# Reading a minibinder interface on a nucleotidyl transferase domain

An isoleucine near the start of a target helix sits among the side chains of both helices of this 92-residue minibinder. It belongs to a polymerase nucleotidyl transferase domain-containing protein, whose binding site is a hydrophobic strip bordered by acidic residues.

Target sequence: MERKNHIVLPKDKIAEFCKRHHIRKLSLFGSCLHGDFGPESDIDLLVEFEPEHIPGLITLSGMEIELSEIIGRNVDLRTPEDLSRYFRKEVVESAEVQYVQ

Starting binder: SNYPANAELLRENGNFRIYYYIRDGRITAIVVLKPEKAGFVIRLFNRMGKNLGKRPVIRREGDELEISLVVPSLKDKHDLPKLANIVEARVQ

This is the structural model for those sequences.
Amino acid sequence: MERKNHIVLPKDKIAEFCKRHHIRKLSLFGSCLHGDFGPESDIDLLVEFEPEHIPGLITLSGMEIELSEIIGRNVDLRTPEDLSRYFRKEVVESAEVQYVQ
Amino acid sequence: SNYPANAELLRENGNFRIYYYIRDGRITAIVVLKPEKAGFVIRLFNRMGKNLGKRPVIRREGDELEISLVVPSLKDKHDLPKLANIVEARVQ
Repeated sequence: MERKNHIVLPKDKIAEFCKRHHIRKLSLFGSCLHGDFGPESDIDLLVEFEPEHIPGLITLSGMEIELSEIIGRNVDLRTPEDLSRYFRKEVVESAEVQYVQ
Repeated sequence: SNYPANAELLRENGNFRIYYYIRDGRITAIVVLKPEKAGFVIRLFNRMGKNLGKRPVIRREGDELEISLVVPSLKDKHDLPKLANIVEARVQ
């Protein structure tokens, strides 16, 4: 199975989205970086927000929908704090950066 | 509808009505609209519910749907305008 990510994200639209929503860093993680990713798999994105602009649930859910429309696939947004403490460091360190301020 | 008489109108236009009420320290948000306009709200409330481990309640009221969810992250009312703005921007 191929390890490389075959998903090409629209970088200009992603950057505009991240700037508008005060995102410091947005990264791919999960199955899209491993051999289990298929054409119907959700896209897992790790998001780090500017500290003074942490969104609540309503706003975050709207962001997932908007980003899914931009990418054309269903998106799950996770913060590092949402990750299992047992795998958090490994996931954060292995995530593939798509946008950084 | 299954919400108390003291529910407050948060936002309305020709496409939807949004209410909320507070019971036992928790906020319940309700969006009322025709089924053909409900797609975005159902997706939004499903995603909010997923993050809470809850499901929205969808009830038919005549020719409209009432879509509701308990939203405990709204301890004060400042987040309710954000919900209304998101719904208003996307419901056509």

All structures and binding outcomes here come from prediction, with nothing measured.

That isoleucine is target Ile58, and it forms the strip with Leu57 and Ile65, next to Glu64, Glu69 and Asp76. The binder's first helix lies along the strip, while its second reaches target Ile58 and Glu69. Each variant is made from the best design so far, the incumbent, and compared with it.

## The second helix and the acidic border

L83V shortens binder Leu83, which packs against target Ile58 from the second helix. The prediction is a large regression from the incumbent, here the starting design. The variant cannot be placed on the target with confidence. Valine may fall short of Ile58, and its branching next to the backbone also suits a helix less well.

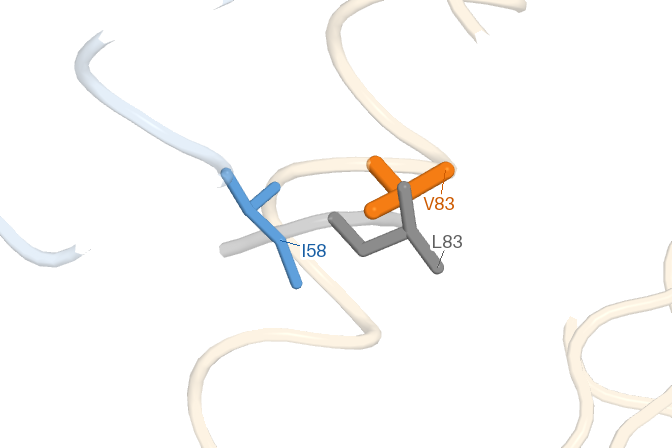
L83V beside target Ile58, with the old side chain in gray, the new one in orange and the target in blue. Throughout, dashed lines are the polar contacts of just the one model drawn; some don't hold up in repeat predictions, and the text doesn't count them.

K50R+R90K swaps the basic residues in two salt bridges, from binder Lys50 on the first helix to target Asp76 and from binder Arg90 on the second to target Glu69. It leaves the modelled hold looser than the incumbent's, with no reliable binding geometry. Both charges survive, so side-chain length or shape probably matters at one position or both.

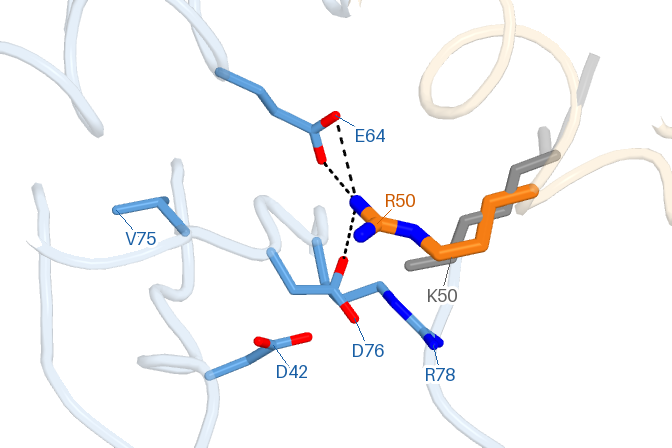
K50R with target Asp42, Glu64, Val75, Asp76 and Arg78.

D79E adds a methylene to binder Asp79, a second-helix residue resting against target Ile58. Here the call is that predicted binding is up, and D79E is carried forward. Glu79 still lies against Ile58, so no new partner explains the gain. Glutamate's longer reach or greater helix propensity may be responsible.

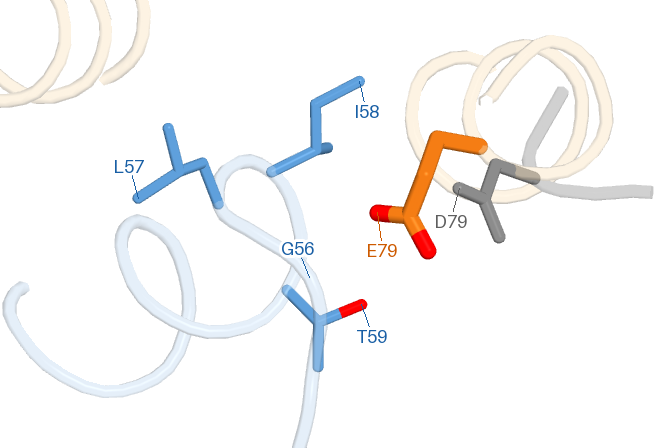
D79E with target Gly56, Leu57, Ile58 and Thr59.

R90M replaces binder Arg90, the partner of target Glu69, with a long, neutral side chain. Its computed affinity trails the incumbent's by a wide margin, and no dependable complex emerges. Since this change comes alone, it suggests that the present design leans heavily on that charge pair.

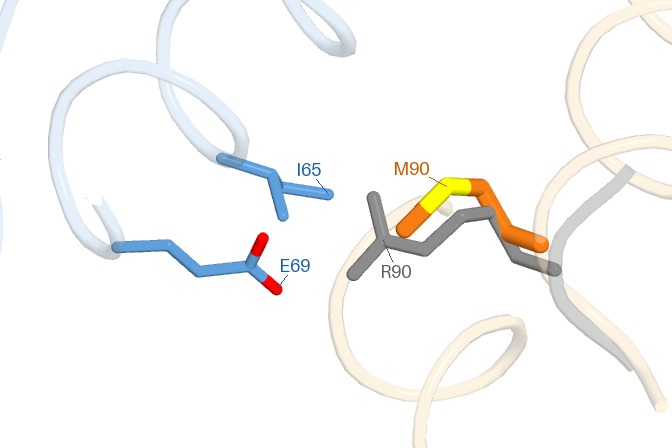
R90M with target Ile65 and Glu69.

K82Q+L83V alters neighbors on the binder's second helix, where Lys82 grazes target Thr59 and Leu83 meets target Ile58. This is a large predicted step back, and the binder's placement becomes uncertain. L83V did similar harm alone, so valine is the likely cause, with no evident rescue from glutamine.

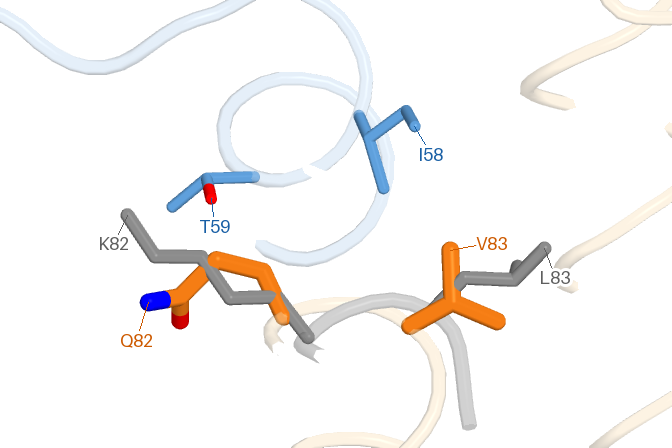
K82Q+L83V with target Ile58 and Thr59.

## Polar contacts along the first helix

R43L+R47K changes two arginines on the binder's first helix. Arg43 only brushes target Ile65 and Glu69, whereas Arg47 forms salt bridges with target Glu64 and Asp76 and hydrogen bonds with Asn74 and the Val75 backbone. The predicted hold stays about as it was, and the incumbent is retained.

Both new side chains lie against target Ile65. Lys47 keeps the hydrogen bonds but lacks the salt bridges, while binder Glu79 gains a hydrogen bond to the backbone of target Gly56. The gains and losses may roughly cancel.

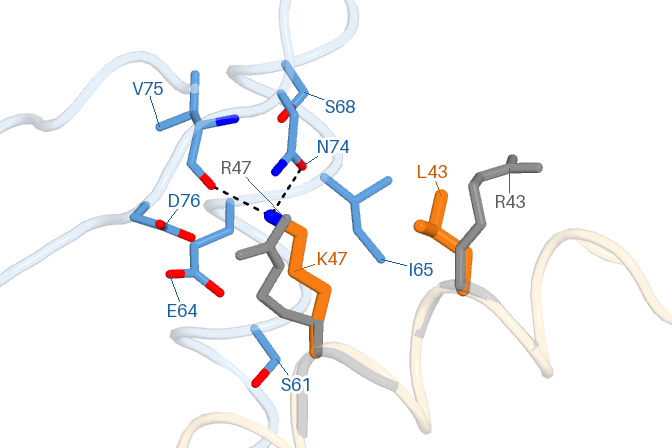
R43L+R47K with target Glu64, Ile65, Asn74, Val75 and Asp76.

K50N+R90H puts shorter polar residues where binder Lys50 and Arg90 pair with target Asp76 and Glu69. The computed call is that binding is sharply down. Neither replacement keeps a consistent contact, and binder Asn51 loses a hydrogen bond to target Glu64. Polarity alone seems a poor substitute for long, positive side chains here, though the blame cannot be divided.

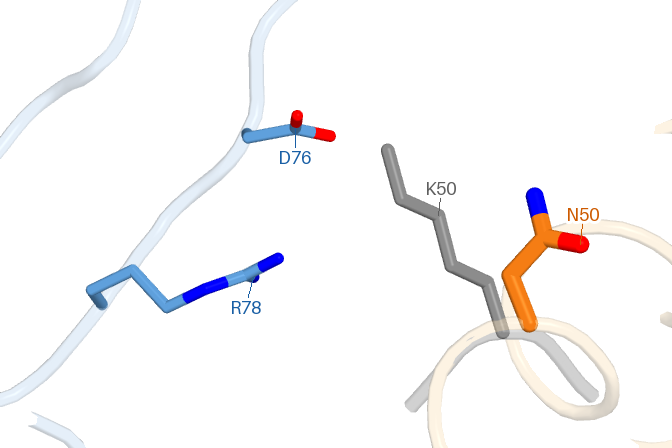
K50N with target Asp76 and Arg78.

K50M+R90S exchanges the same partners of target Asp76 and Glu69 for methionine and serine. Expected affinity falls far below the incumbent's, and the binder finds no convincing position. Methionine approximates lysine's length without its charge and serine offers neither, so losing both salt bridges is a plausible explanation.

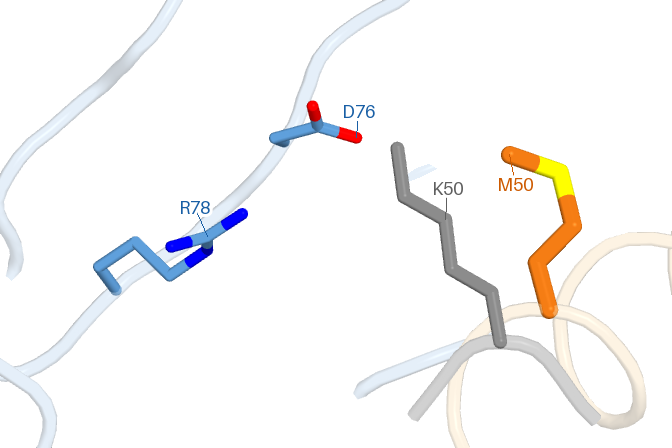
K50M with target Asp76 and Arg78.

## Along the hydrophobic strip

L44W+E79W introduces tryptophan at binder Leu44, which sits against target Ser61 and Ile65, and at binder Glu79, beside target Ile58. The model gives a major regression from the incumbent, without a trustworthy arrangement of the two chains. An indole may be too bulky where the first helix meets the target, but either change could be responsible.

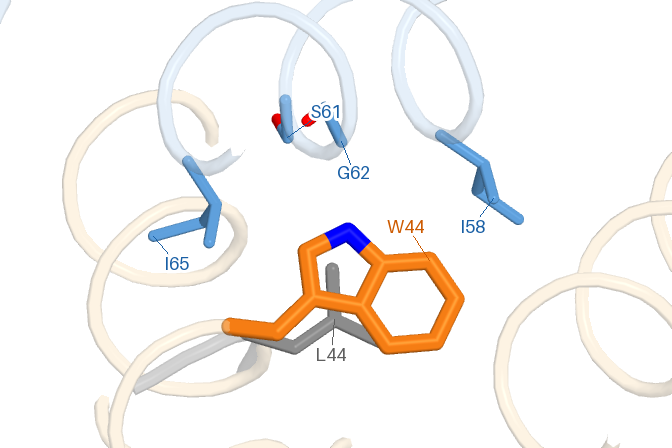
L44W with target Ile58, Ser61, Gly62 and Ile65.

N51H+K82D makes a change on each helix. Binder Asn51 touches target Leu57 and hydrogen bonds to Ser61 and Glu64, while binder Lys82 skims target Thr59. The pair leaves the predicted hold much tighter, and both changes join the incumbent.

His51 lies against target Leu57 and Glu64 and keeps the hydrogen bond to Glu64, while Asp82 remains marginal. New hydrogen bonds link the binder's Met48 backbone to target Ser61 and binder Glu79 to the target's Leu57 backbone, although binder Arg47 stops packing against Glu64. Histidine plausibly suits this boundary by offering both a flat face and polar nitrogens. The charge reversal at position 82 could also contribute, since neither change is tested alone.

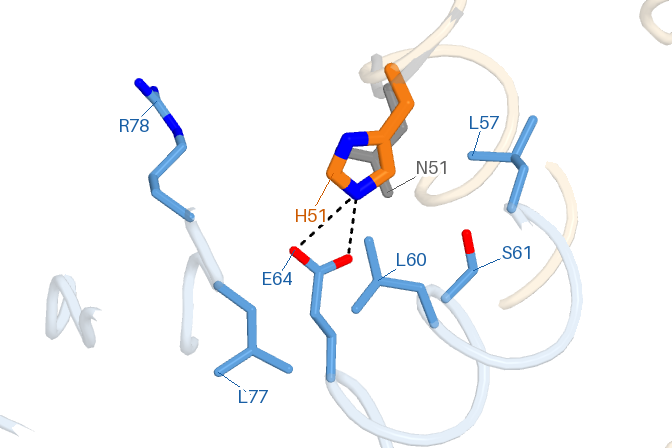
N51H with target Leu57, Leu60, Ser61 and Glu64.

R47K now comes alone. In this incumbent, binder Arg47 rests on target Ser61 and Ile65, pairs with Glu64 and Asp76, and hydrogen bonds to the Val75 backbone. Predicted affinity roughly equals that of the incumbent, which stays in place. Lysine keeps most of these contacts, trading the Glu64 salt bridge for packing there and a hydrogen bond to target Asn74. Either flexible cation apparently serves.

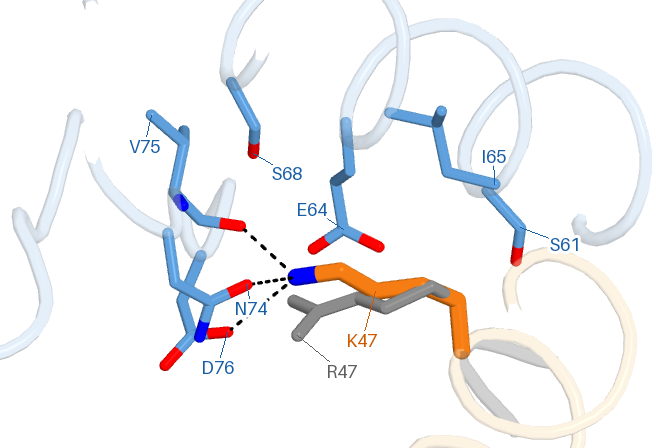
R47K with target Ser61, Glu64, Ile65, Asn74, Val75 and Asp76.

F40P replaces binder Phe40, the first-helix ring that covers target Ile65. On this one, modelled binding is far down. Proline makes no lasting contact, binder Arg47 shifts toward target Glu64 and Ser68 and loses its Asp76 salt bridge, and the bond from binder Met48 to target Ser61 disappears. Proline probably disturbs the helix's seating as well as removing hydrophobic cover.

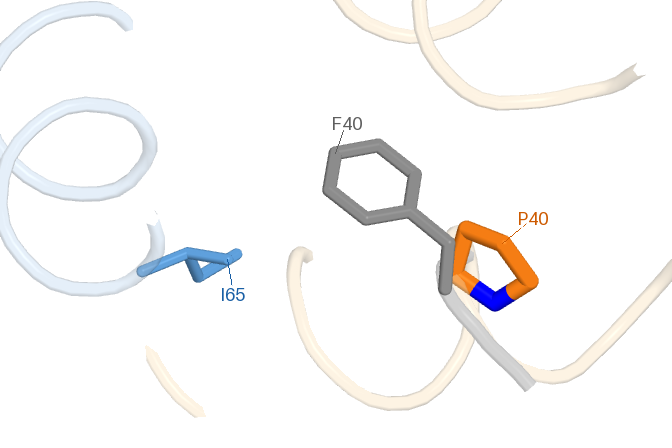
F40P with target Ile65.

R47K+V71F combines lysine at binder Arg47, the partner of target Glu64 and Asp76, with phenylalanine at binder Val71, a strand residue with no regular target contact. The result is a predicted improvement, and this variant becomes the incumbent.

Lys47 makes the same contacts as it did alone. Phe71 reaches target Leu57 and Ile58, and binder Glu79 gains hydrogen bonds to the side chain and backbone of target Thr59. Because R47K alone was neutral on the same incumbent, the credit most likely goes to V71F, whose ring covers hydrophobic surface beyond valine's reach.

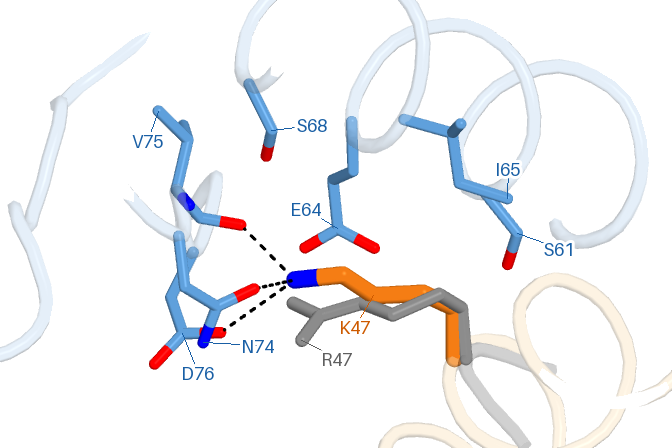
R47K with target Ser61, Glu64, Ile65, Ser68, Asn74, Val75 and Asp76.

## The rim, the loops and the target's strand

D82T removes the charge from binder Asp82, which lightly contacts target Ile58 and Thr59. The expected hold is essentially as it was, so Asp82 stays. Threonine makes the same glancing contacts, suggesting that a negative charge is not required at this peripheral position.

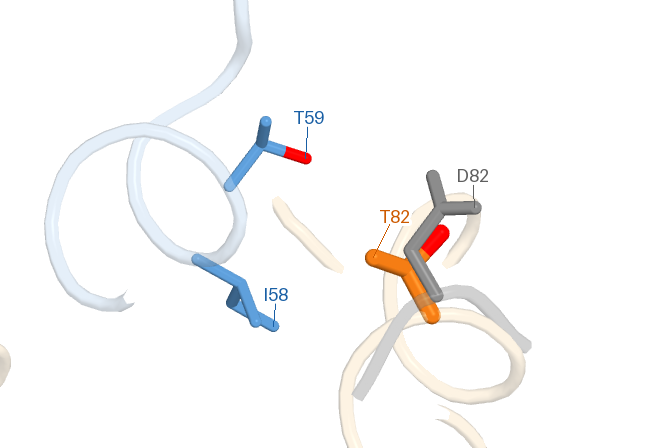
D82T with target Ile58 and Thr59.

R43L+R90H replaces binder Arg43 and Arg90, both of which now form salt bridges with target Glu69. The call is that predicted binding is down. Leu43 settles against target Ile65, but His90 finds no stable partner. The added packing apparently fails to repay the loss of both arginines at Glu69.

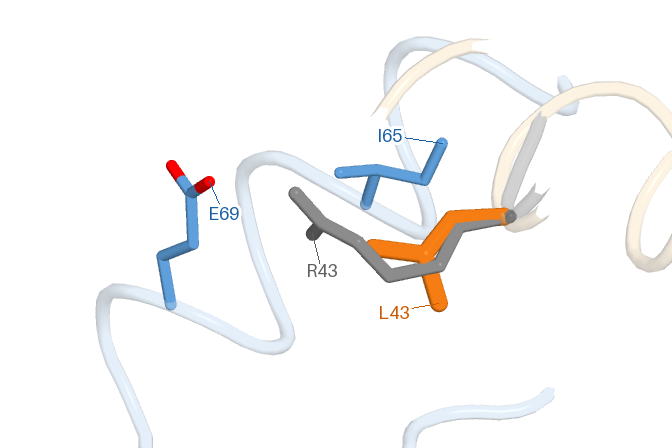
R43L with target Ile65 and Glu69.

D76F+R90Y changes the binder's own Asp76, a loop residue at the fringe of target Leu57 and Ile58, along with binder Arg90 opposite target Glu69. Computed affinity about matches the incumbent's, and neither change is kept.

Phe76 packs against target Leu57, while Tyr90 just grazes target Glu66. Binder Arg43 and Met48 gain packing on target Ile65 and Leu57 respectively, but binder Phe71 loses Leu57 and Glu79 loses its bonds to Thr59. New hydrophobic contact may offset the missing salt bridge, or Arg90 may matter less now that Arg43 also pairs with Glu69.

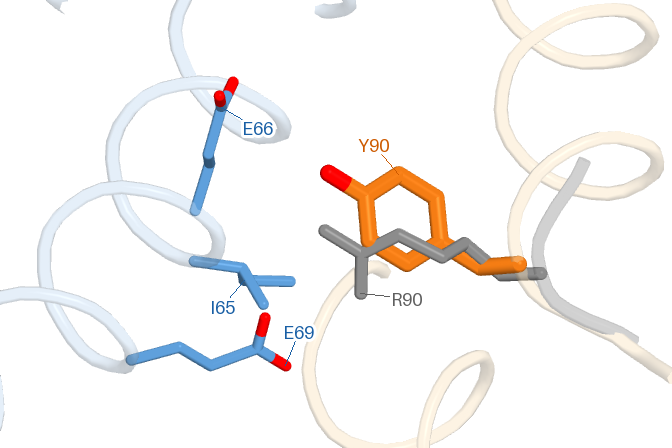
R90Y with target Ile65, Glu66 and Glu69.

K54V alters binder Lys54, a loop residue with no persistent contact to the target. The prediction shows no real change from the incumbent, which is retained. Valine also stays clear of the target, which probably explains the indifference.

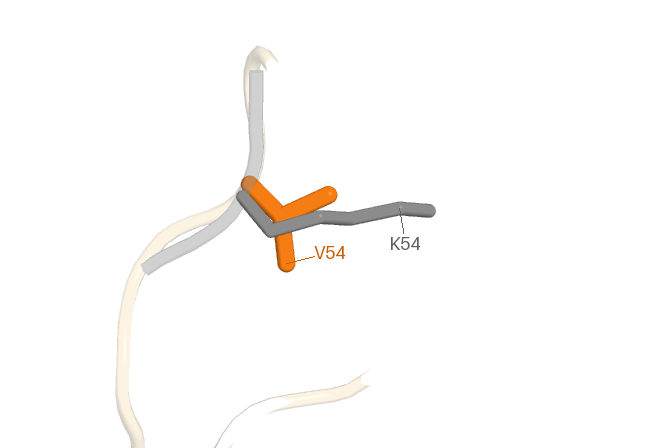
K54V, with no target residue near enough to draw.

K47Y puts an aromatic ring at binder Lys47, which lies across target Ser61, Glu64 and Ile65, hydrogen bonds to Asn74 and the Val75 backbone, and pairs with Asp76. It leaves the modelled hold far looser. Tyrosine still meets target Glu64, Ile65 and the Val75 backbone and adds a hydrogen bond to Ser68, but loses Ser61, Asn74 and Asp76. Lysine was tolerated without salt bridges in R43L+R47K, so the likely problem is broader than one lost bond: a rigid, neutral ring in acidic surroundings.

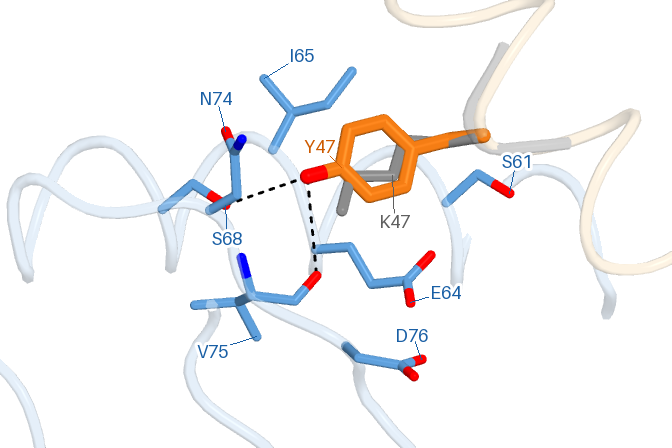
K47Y with target Ser61, Glu64, Ile65, Ser68, Asn74, Val75 and Asp76.

## The interface as a whole

The best design carries R47K+N51H+V71F+D79E+K82D. It is predicted to bind far better than the start, with a confidently modelled interface.

Final binder: SNYPANAELLRENGNFRIYYYIRDGRITAIVVLKPEKAGFVIRLFNKMGKHLGKRPVIRREGDELEISLVFPSLKDKHELPDLANIVEARVQ

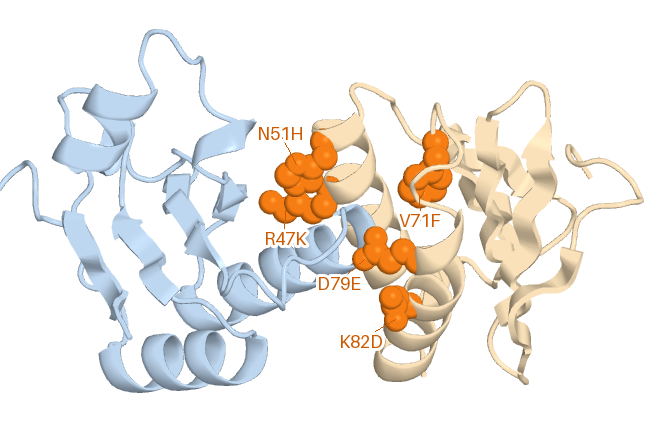
The final complex, with the target in pale blue, the binder in pale orange and side chains that differ from the start as orange spheres.

The predictions favor close hydrophobic cover of the target's strip. Binder Phe40 and Leu44 cover target Ile65, binder Met48, Leu83 and Ile86 surround target Ile58, and binder Leu52 meets target Leu57. An aromatic ring at binder position 71 spans Leu57 and Ile58.

Around the strip, they favor polar side chains with enough reach. Binder Glu79 hydrogen bonds to the start of the target helix, and His51, tested only alongside Asp82, joins target Leu57 and Glu64. The acidic border prefers lysine or arginine at binder position 47, Lys50 opposite target Asp76, and arginines at 43 and 90 opposite target Glu69. Binder positions 54 and 82 appear to allow some latitude.

The predictions argue against valine at 83, proline at 40, tyrosine at 47 and paired tryptophans at 44 and 79. They also favor keeping Arg90, whose replacement breaks even only in a variant that adds hydrophobic packing elsewhere and retains Arg43.